Reading the interface of a minibinder for a DUF523 protein

The starting design was an 87-residue helical minibinder set against a DUF523 domain-containing protein from Eubacteriales.

Target sequence: MRPVWLVSACLLGERCRYDGGHCYDPAVEELKKRADVVPVCPETLGGLEAPRAPSEIVGGTGADVWNGTAKVLDAEGRDRTQAFLTGAKKAMEICKRCGAHSALVKSNSPSCGYGTIYDGSFGDTKRGGNGVFTQLLLDRGVRVVCDGDAAVRR

Starting binder: DPEDEEVDQVIRMMLKIIREMEEEIKEAKKNGESIDDVIEEYIELFESVIEIIEHLLENTKDEDIIDILEYLIDILDKEIEKLKKLQ

Predicted starting complex, target first:
Amino acid sequence: MRPVWLVSACLLGERCRYDGGHCYDPAVEELKKRADVVPVCPETLGGLEAPRAPSEIVGGTGADVWNGTAKVLDAEGRDRTQAFLTGAKKAMEICKRCGAHSALVKSNSPSCGYGTIYDGSFGDTKRGGNGVFTQLLLDRGVRVVCDGDAAVRR
Amino acid sequence: DPEDEEVDQVIRMMLKIIREMEEEIKEAKKNGESIDDVIEEYIELFESVIEIIEHLLENTKDEDIIDILEYLIDILDKEIEKLKKLQ
């Protein structure tokens, strides 16, 4: 059976980023040779528009958002926590329905960041940790690969 | 669960059709052939899959299933839009 990968939609060229742009990554063409790819954007699945004010996790990491000790705020101070949680749950349901066991995620994103995320200061500084959706993927045993990782090409 | 099976079948069908479309377009370009007939064929096929999904939407009240079916239509609409831009 051909494997299915979940892929952050902006890496496939979808204009779903906060700035209305995309981050097309040509490595996805190598992935498509050996897998079917399914695009998700947890932030738009959670009801957020493109473009929109950028968001950061404040007070922790994606794990702390799930635990209720951190929040997701946008640059205008609006609380986006529920949108991020809802979008992550919808993206996870898509992952399960498609039978995906691997995901290619966009680095540093408050939804999709893997290992590194912005730290909530809105000052271009980072902390160790995962985005809200990436944390859910990891908790459910999905293999997570970040954009630019050599494992995408294998 | 019969409803879950129908959704899973539609997802697999959609992924297969998208893969086959991409392979046919690539092969036609390799052979120096026009892609216009392939484009029209796959637009019609994607529209037919959307009709199946719309029928499933009429017959379900499960919010999680509704969400996934609407997501699949969004994917297919975007595929049709990409094909129309190639015409």

On binder helix 1, I11 lay against target R97 and C98, and L15 against target V4, D36 and V38, while D4, R19 and E22 formed salt bridges with target R97, D36 and K32, respectively. On helix 3, I68 met target I94 and R97, Y71 hydrogen-bonded to the backbone of target P39, I75 rested on that proline, and K78 paired with target E14.

All structures and binding outcomes here were predicted by computation, not measured. Mutations refer to the binder, and each variant was compared with the template, the best design up to that point.

K26R/I65L gave a predicted gain and became the template. R26 on helix 1 brushed target K33, whereas lysine had made no lasting contact, and L65 grazed target R97 as isoleucine had. These faint contacts hardly explained the gain.

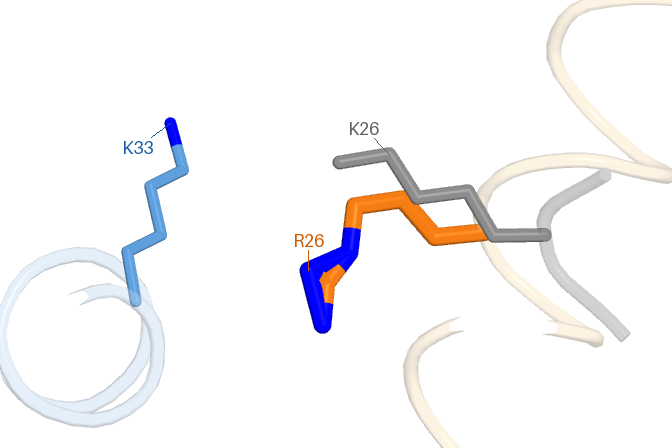
K26R beside target K33, with the old side chain gray, the new one orange and target residues blue. Only one of the repeated predictions is pictured each time, with dashes for its possible hydrogen bonds; some don't hold up in repeat predictions, and the text doesn't count them.

I68V/D74H was predicted to bind better and was carried forward. H74 replaced an aspartate close to target E14 with a hydrogen bond to it, plausibly relieving repulsion. The smaller V68 still met target E93 and R97 but left I94, and binder K78 lost its salt bridge. Neither mutation was tested alone.

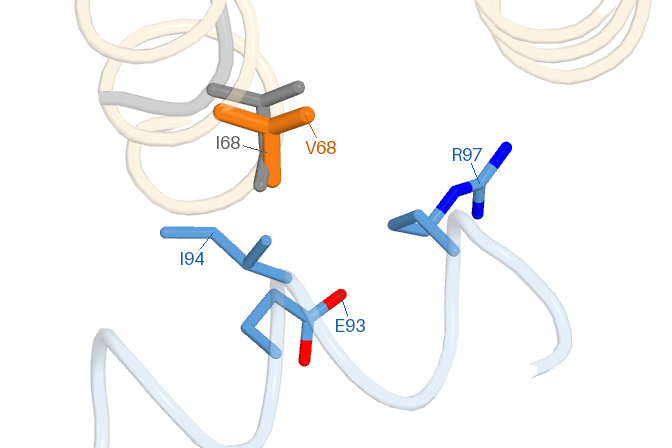
I68V with target E93, I94 and R97.

V68N/K78P brought a large predicted loss, with no reliable placement on the target. Asparagine put a polar group where valine had leaned on target E93 and R97, and proline probably disrupted helix 3 near target E14.

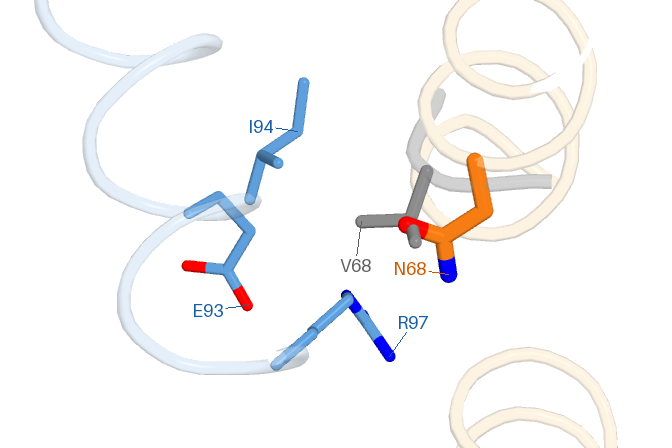
V68N with target E93, I94 and R97.

D8P/L15R was expected to reduce affinity sharply, and its position on the target was also uncertain. Proline removed a salt bridge to target R97 and may have distorted helix 1, while arginine brought charge to leucine's largely nonpolar site by target V4 and V38.

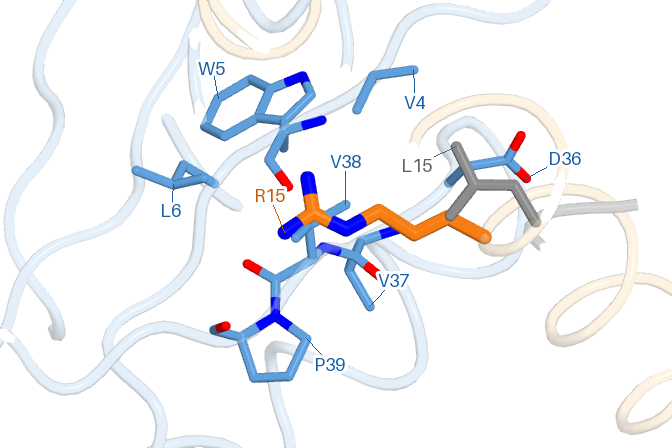
L15R laid onto the template's pose, with target V4, W5, L6 and D36 through P39.

R19H/R26N left predicted binding about level, so the template stayed. H19 still touched target R2 but lost the salt bridge to target D36, and N26 let go of target K33. Removing arginine's charge from beside R2 may have offset these losses.

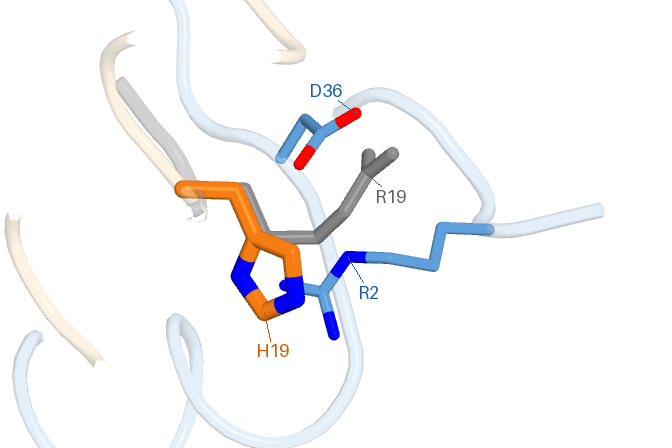
R19H with target R2 and D36.

With D8E/E22Q, the modelled interaction hardly changed. E8 preserved the salt bridge to target R97. Q22 gave up the bridge to target K32 but also removed a negative charge near target E29, possibly an even trade.

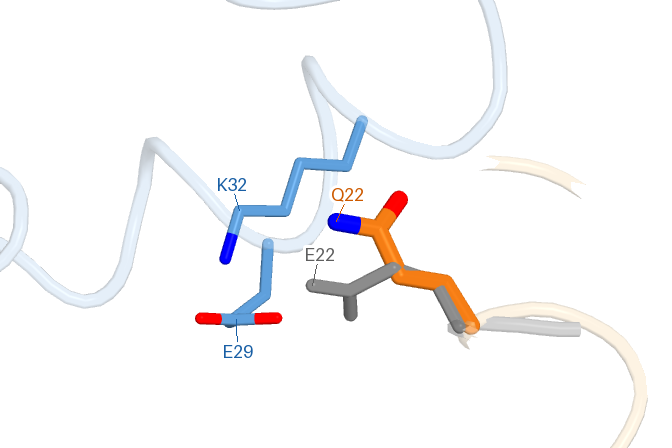
E22Q with target E29 and K32.

I11W/K82F was predicted to bind far worse. Tryptophan kept isoleucine's contacts with target R97 and C98 and added V38 and I94, while F82 lost a faint touch on target L12 and binder K78 left target E14. The bulky ring may have crowded the interface, a reminder that more contact need not mean a better fit.

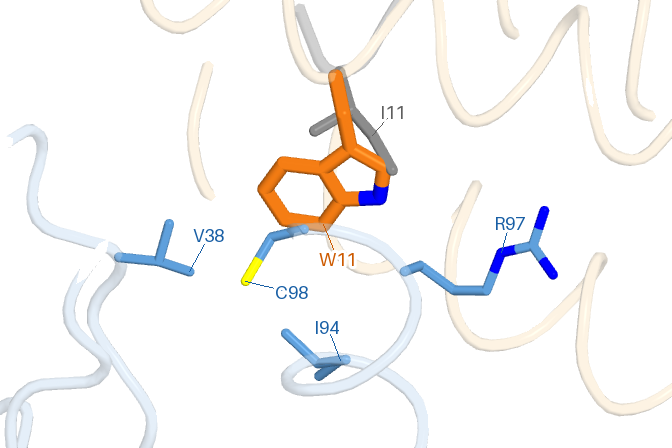
I11W with target V38, I94, R97 and C98.

L15W/Y71F/H74K/K78L made the modelled interaction much weaker. W15 left target V4 and D36 for V37, keeping V38, and F71 lacked the hydroxyl to bond with target P39. K74 formed a salt bridge with target E14, which L78 only skimmed. That new bridge evidently could not make up for the other changes.

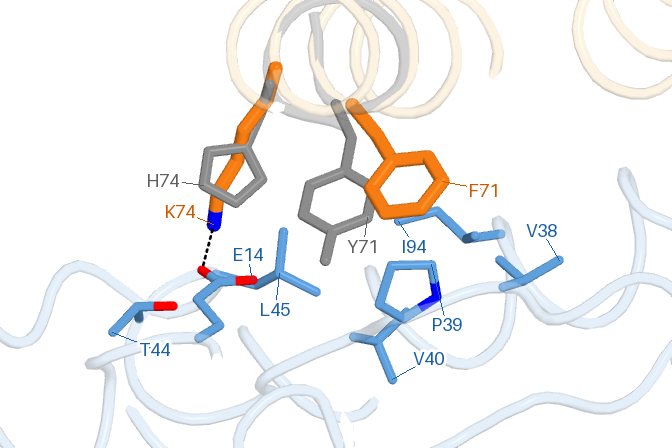
Y71F and H74K with target E14, V38, P39, V40, T44, L45 and I94.

R19K/Y71F produced a predicted loss. K19 stayed near the positive target R2 without bridging to D36. F71 retained much of tyrosine's nonpolar contact but lost target L45 and the backbone hydrogen bond. Since R19H had shed the D36 bridge with little consequence, suspicion fell on Y71F, though lysine's charge could also have contributed.

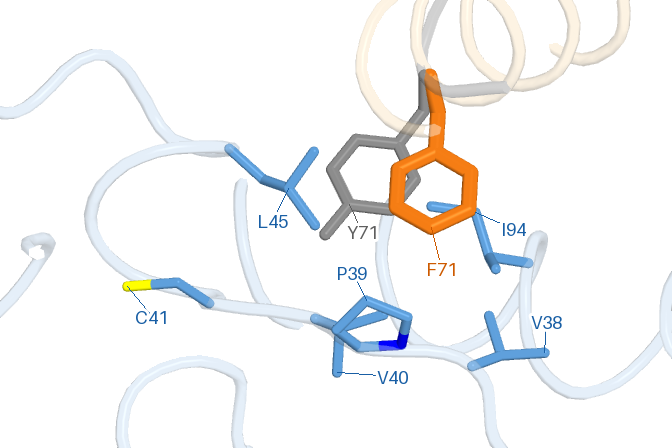
Y71F with target V38, P39, V40, C41, L45 and I94.

V7Q/D64K/Y71V was predicted to diminish binding greatly, and the binder shifted. Position 7 stayed clear of the target, while K64 left target E93 and grazed R97. V71 touched target I94 and R97 but no longer P39, V40 or L45. Binder H74 took over the bond to the P39 backbone, apparently a poor substitute for having a ring at 71.

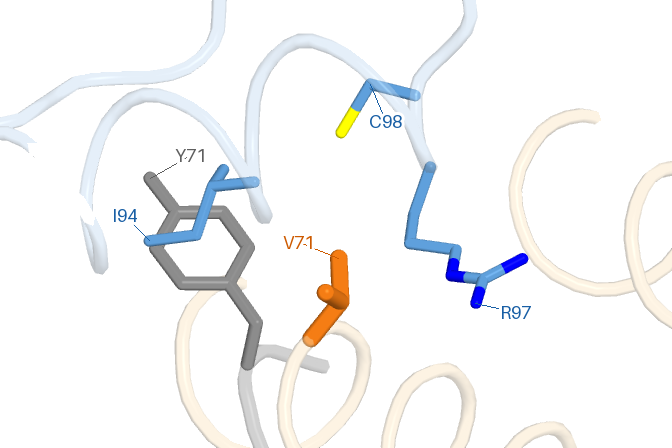
Y71V with target I94, R97 and C98, the old binder laid onto the new pose.

I11V/E22A/D67T/V68F was predicted to bind about as well as the template, which was retained. V11 kept only target C98, A22 lost target K32, and T67 loosened its contact with target K90. F68 spread across target I94, R97 and C98, perhaps filling space freed at position 11.

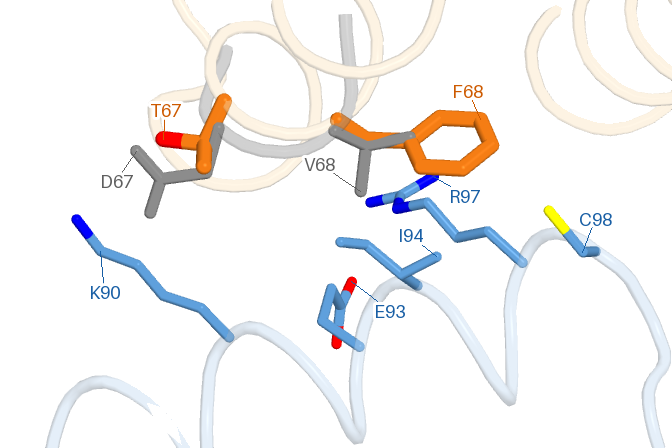
V68F and D67T with target K90, E93, I94, R97 and C98.

The modelled interaction weakened with V68L/H74M. L68 traded target E93 for I94, and M74 lost the hydrogen bond to target E14, although binder K78 regained its salt bridge there. Binder D64 and D67 also lost contacts, suggesting that helix 3 sat less snugly.

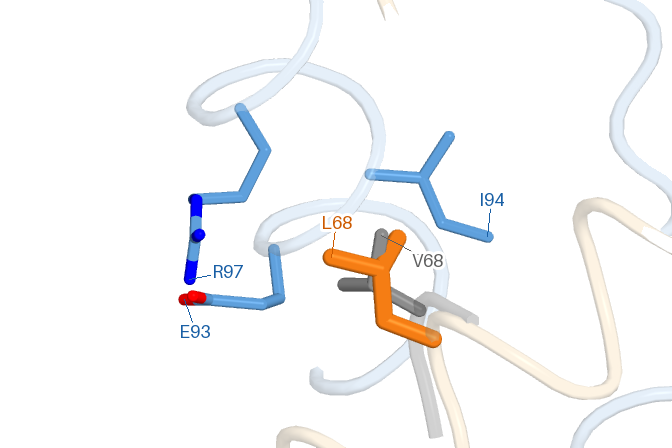
V68L with target E93, I94 and R97.

D8S/E22R made no appreciable difference to predicted binding. S8 lost the salt bridge to target R97, but binder D62 formed one, possibly compensating. R22 lay against target K32, with like charges now replacing a salt bridge.

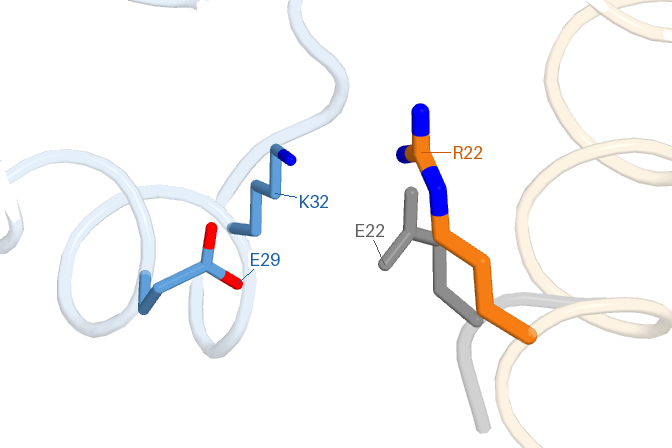
E22R with target E29 and K32.

A large predicted loss followed D67Q/V68D. Q67 still touched target K90. D68 gained a salt bridge with target R97 but sat near the negative E93, and binder D64 lost contact there. Repulsion and the cost of stripping water from aspartate probably outweighed the bridge.

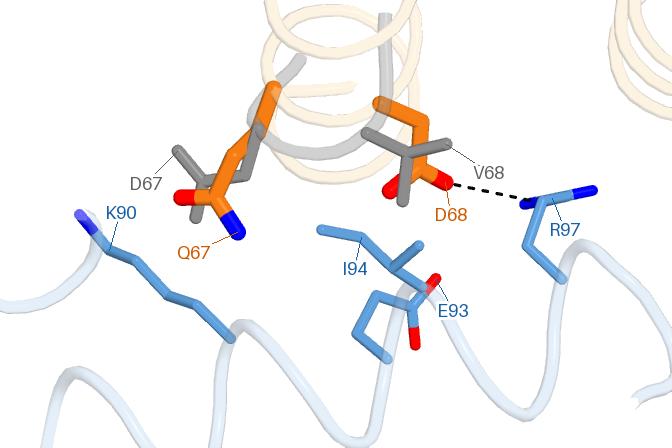
V68D and D67Q with target K90, E93, I94 and R97.

D4E/E22R/L45K was expected to enhance affinity and became the template. E4 kept aspartate's contact and salt bridge with target R97, and binder position 45 on helix 2 remained away from the target. R22 now bridged to target E29 while staying near K32. That pairing may have helped, but E22R had brought no predicted gain alongside D8S.

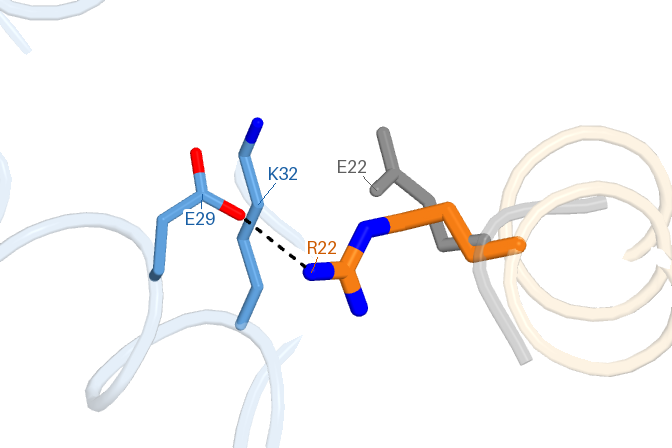
E22R with target E29 and K32.

L15M/Y71S was predicted to bind worse, and the binder moved. M15 kept target V4 and V38 but exchanged D36 for C98. The short S71 retained only target I94, so a hydroxyl without the ring's reach seemed insufficient. New contacts from binder L72 and H74, to target I94 and T44 respectively, did not make up the difference.

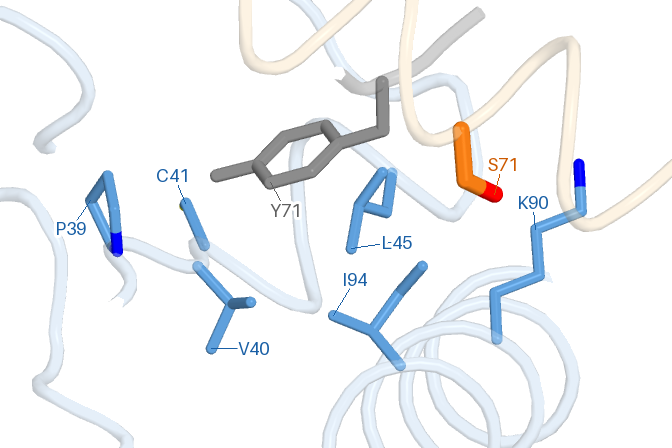
Y71S with target P39, V40, C41, L45, K90 and I94.

D8E/I11A/E44K/Y71H was predicted to boost binding and was adopted. H71 preserved the hydrogen bond to the target P39 backbone and the contacts with V40, L45 and I94. A11 touched only target C98, while E8 lay along target R97 as well as bridging to it. Binder position 44 made no lasting target contact before or after. Alanine may have left more room around R97, but no mutation could be credited individually.

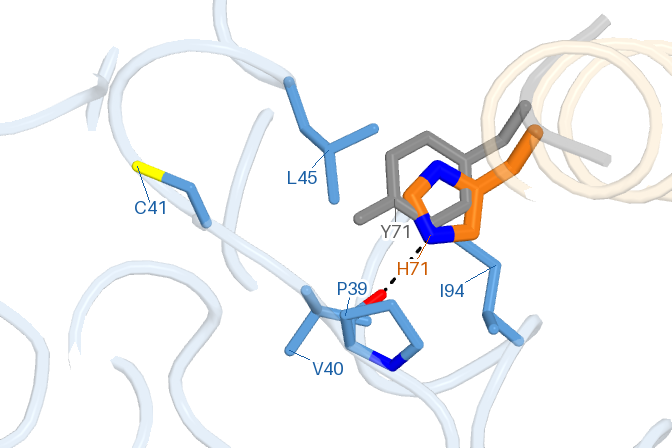
Y71H with target P39, V40, C41, L45 and I94.

L15F/R22V/V68P led to a steep predicted loss and no dependable binding position. Phenylalanine added bulk at the site by target V4 and V38, valine shortened the side chain facing target K32, and proline probably disturbed helix 3 against target E93, I94 and R97.

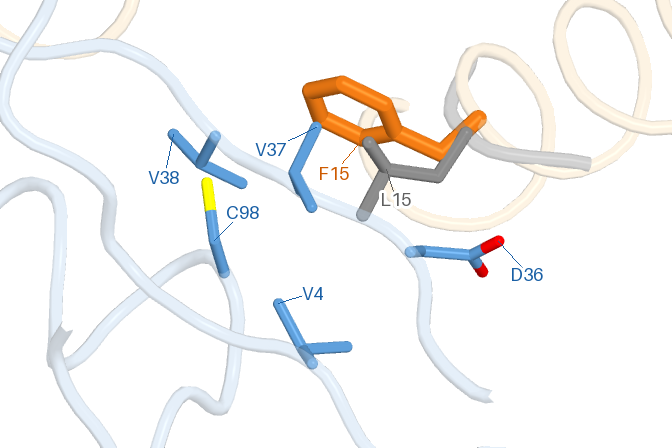
L15F laid onto the template's pose, with target V4, D36, V37, V38 and C98.

The best design overall combined D4E/D8E/I11A/E22R/K26R/E44K/L45K/I65L/I68V/Y71H/D74H. It was predicted to bind far better than the start, with a confidently modelled interface.

Final binder: DPEEEEVEQVARMMLKIIREMREEIREAKKNGESIDDVIEEYIKKFESVIEIIEHLLENTKDEDLIDVLEHLIHILDKEIEKLKKLQ

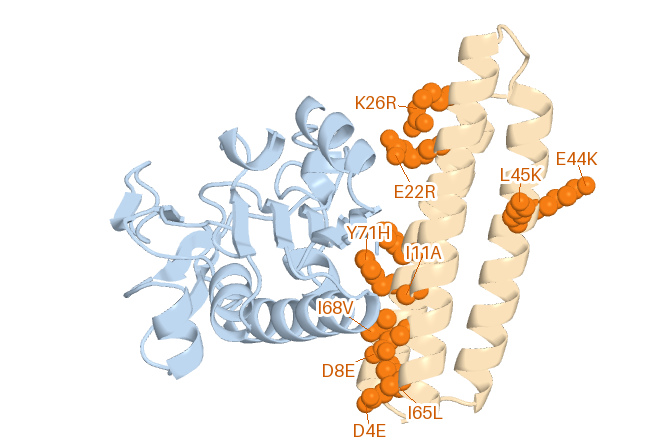
The whole final complex, with the target pale blue, the binder pale orange and side chains changed from the start as orange spheres.

For this target, the predictions favored a largely nonpolar center on binder helices 1 and 3, edged with polar partners. Position 71 suited a ring able to hydrogen-bond to the target P39 backbone while covering V40, L45 and I94, as histidine and tyrosine did. Leucine was preferred at 15, against target V4 and V38, and a small or moderate nonpolar residue at 11, by target C98. Valine suited 68, though phenylalanine was tolerated alongside a smaller residue at 11. Around this center, the favored arrangement had acidic residues at 4 and 8 for target R97, aspartate at 67 for target K90 and histidine at 74 for target E14. Position 22 accepted several chemistries.

Because mutations always came in groups, the cautions rest on patterns. The predictions disfavored variants with prolines in the contacting helices, tryptophan at 11, any tested replacement of L15, polar or acidic residues at 68, or a side chain at 71 unable to make the backbone hydrogen bond.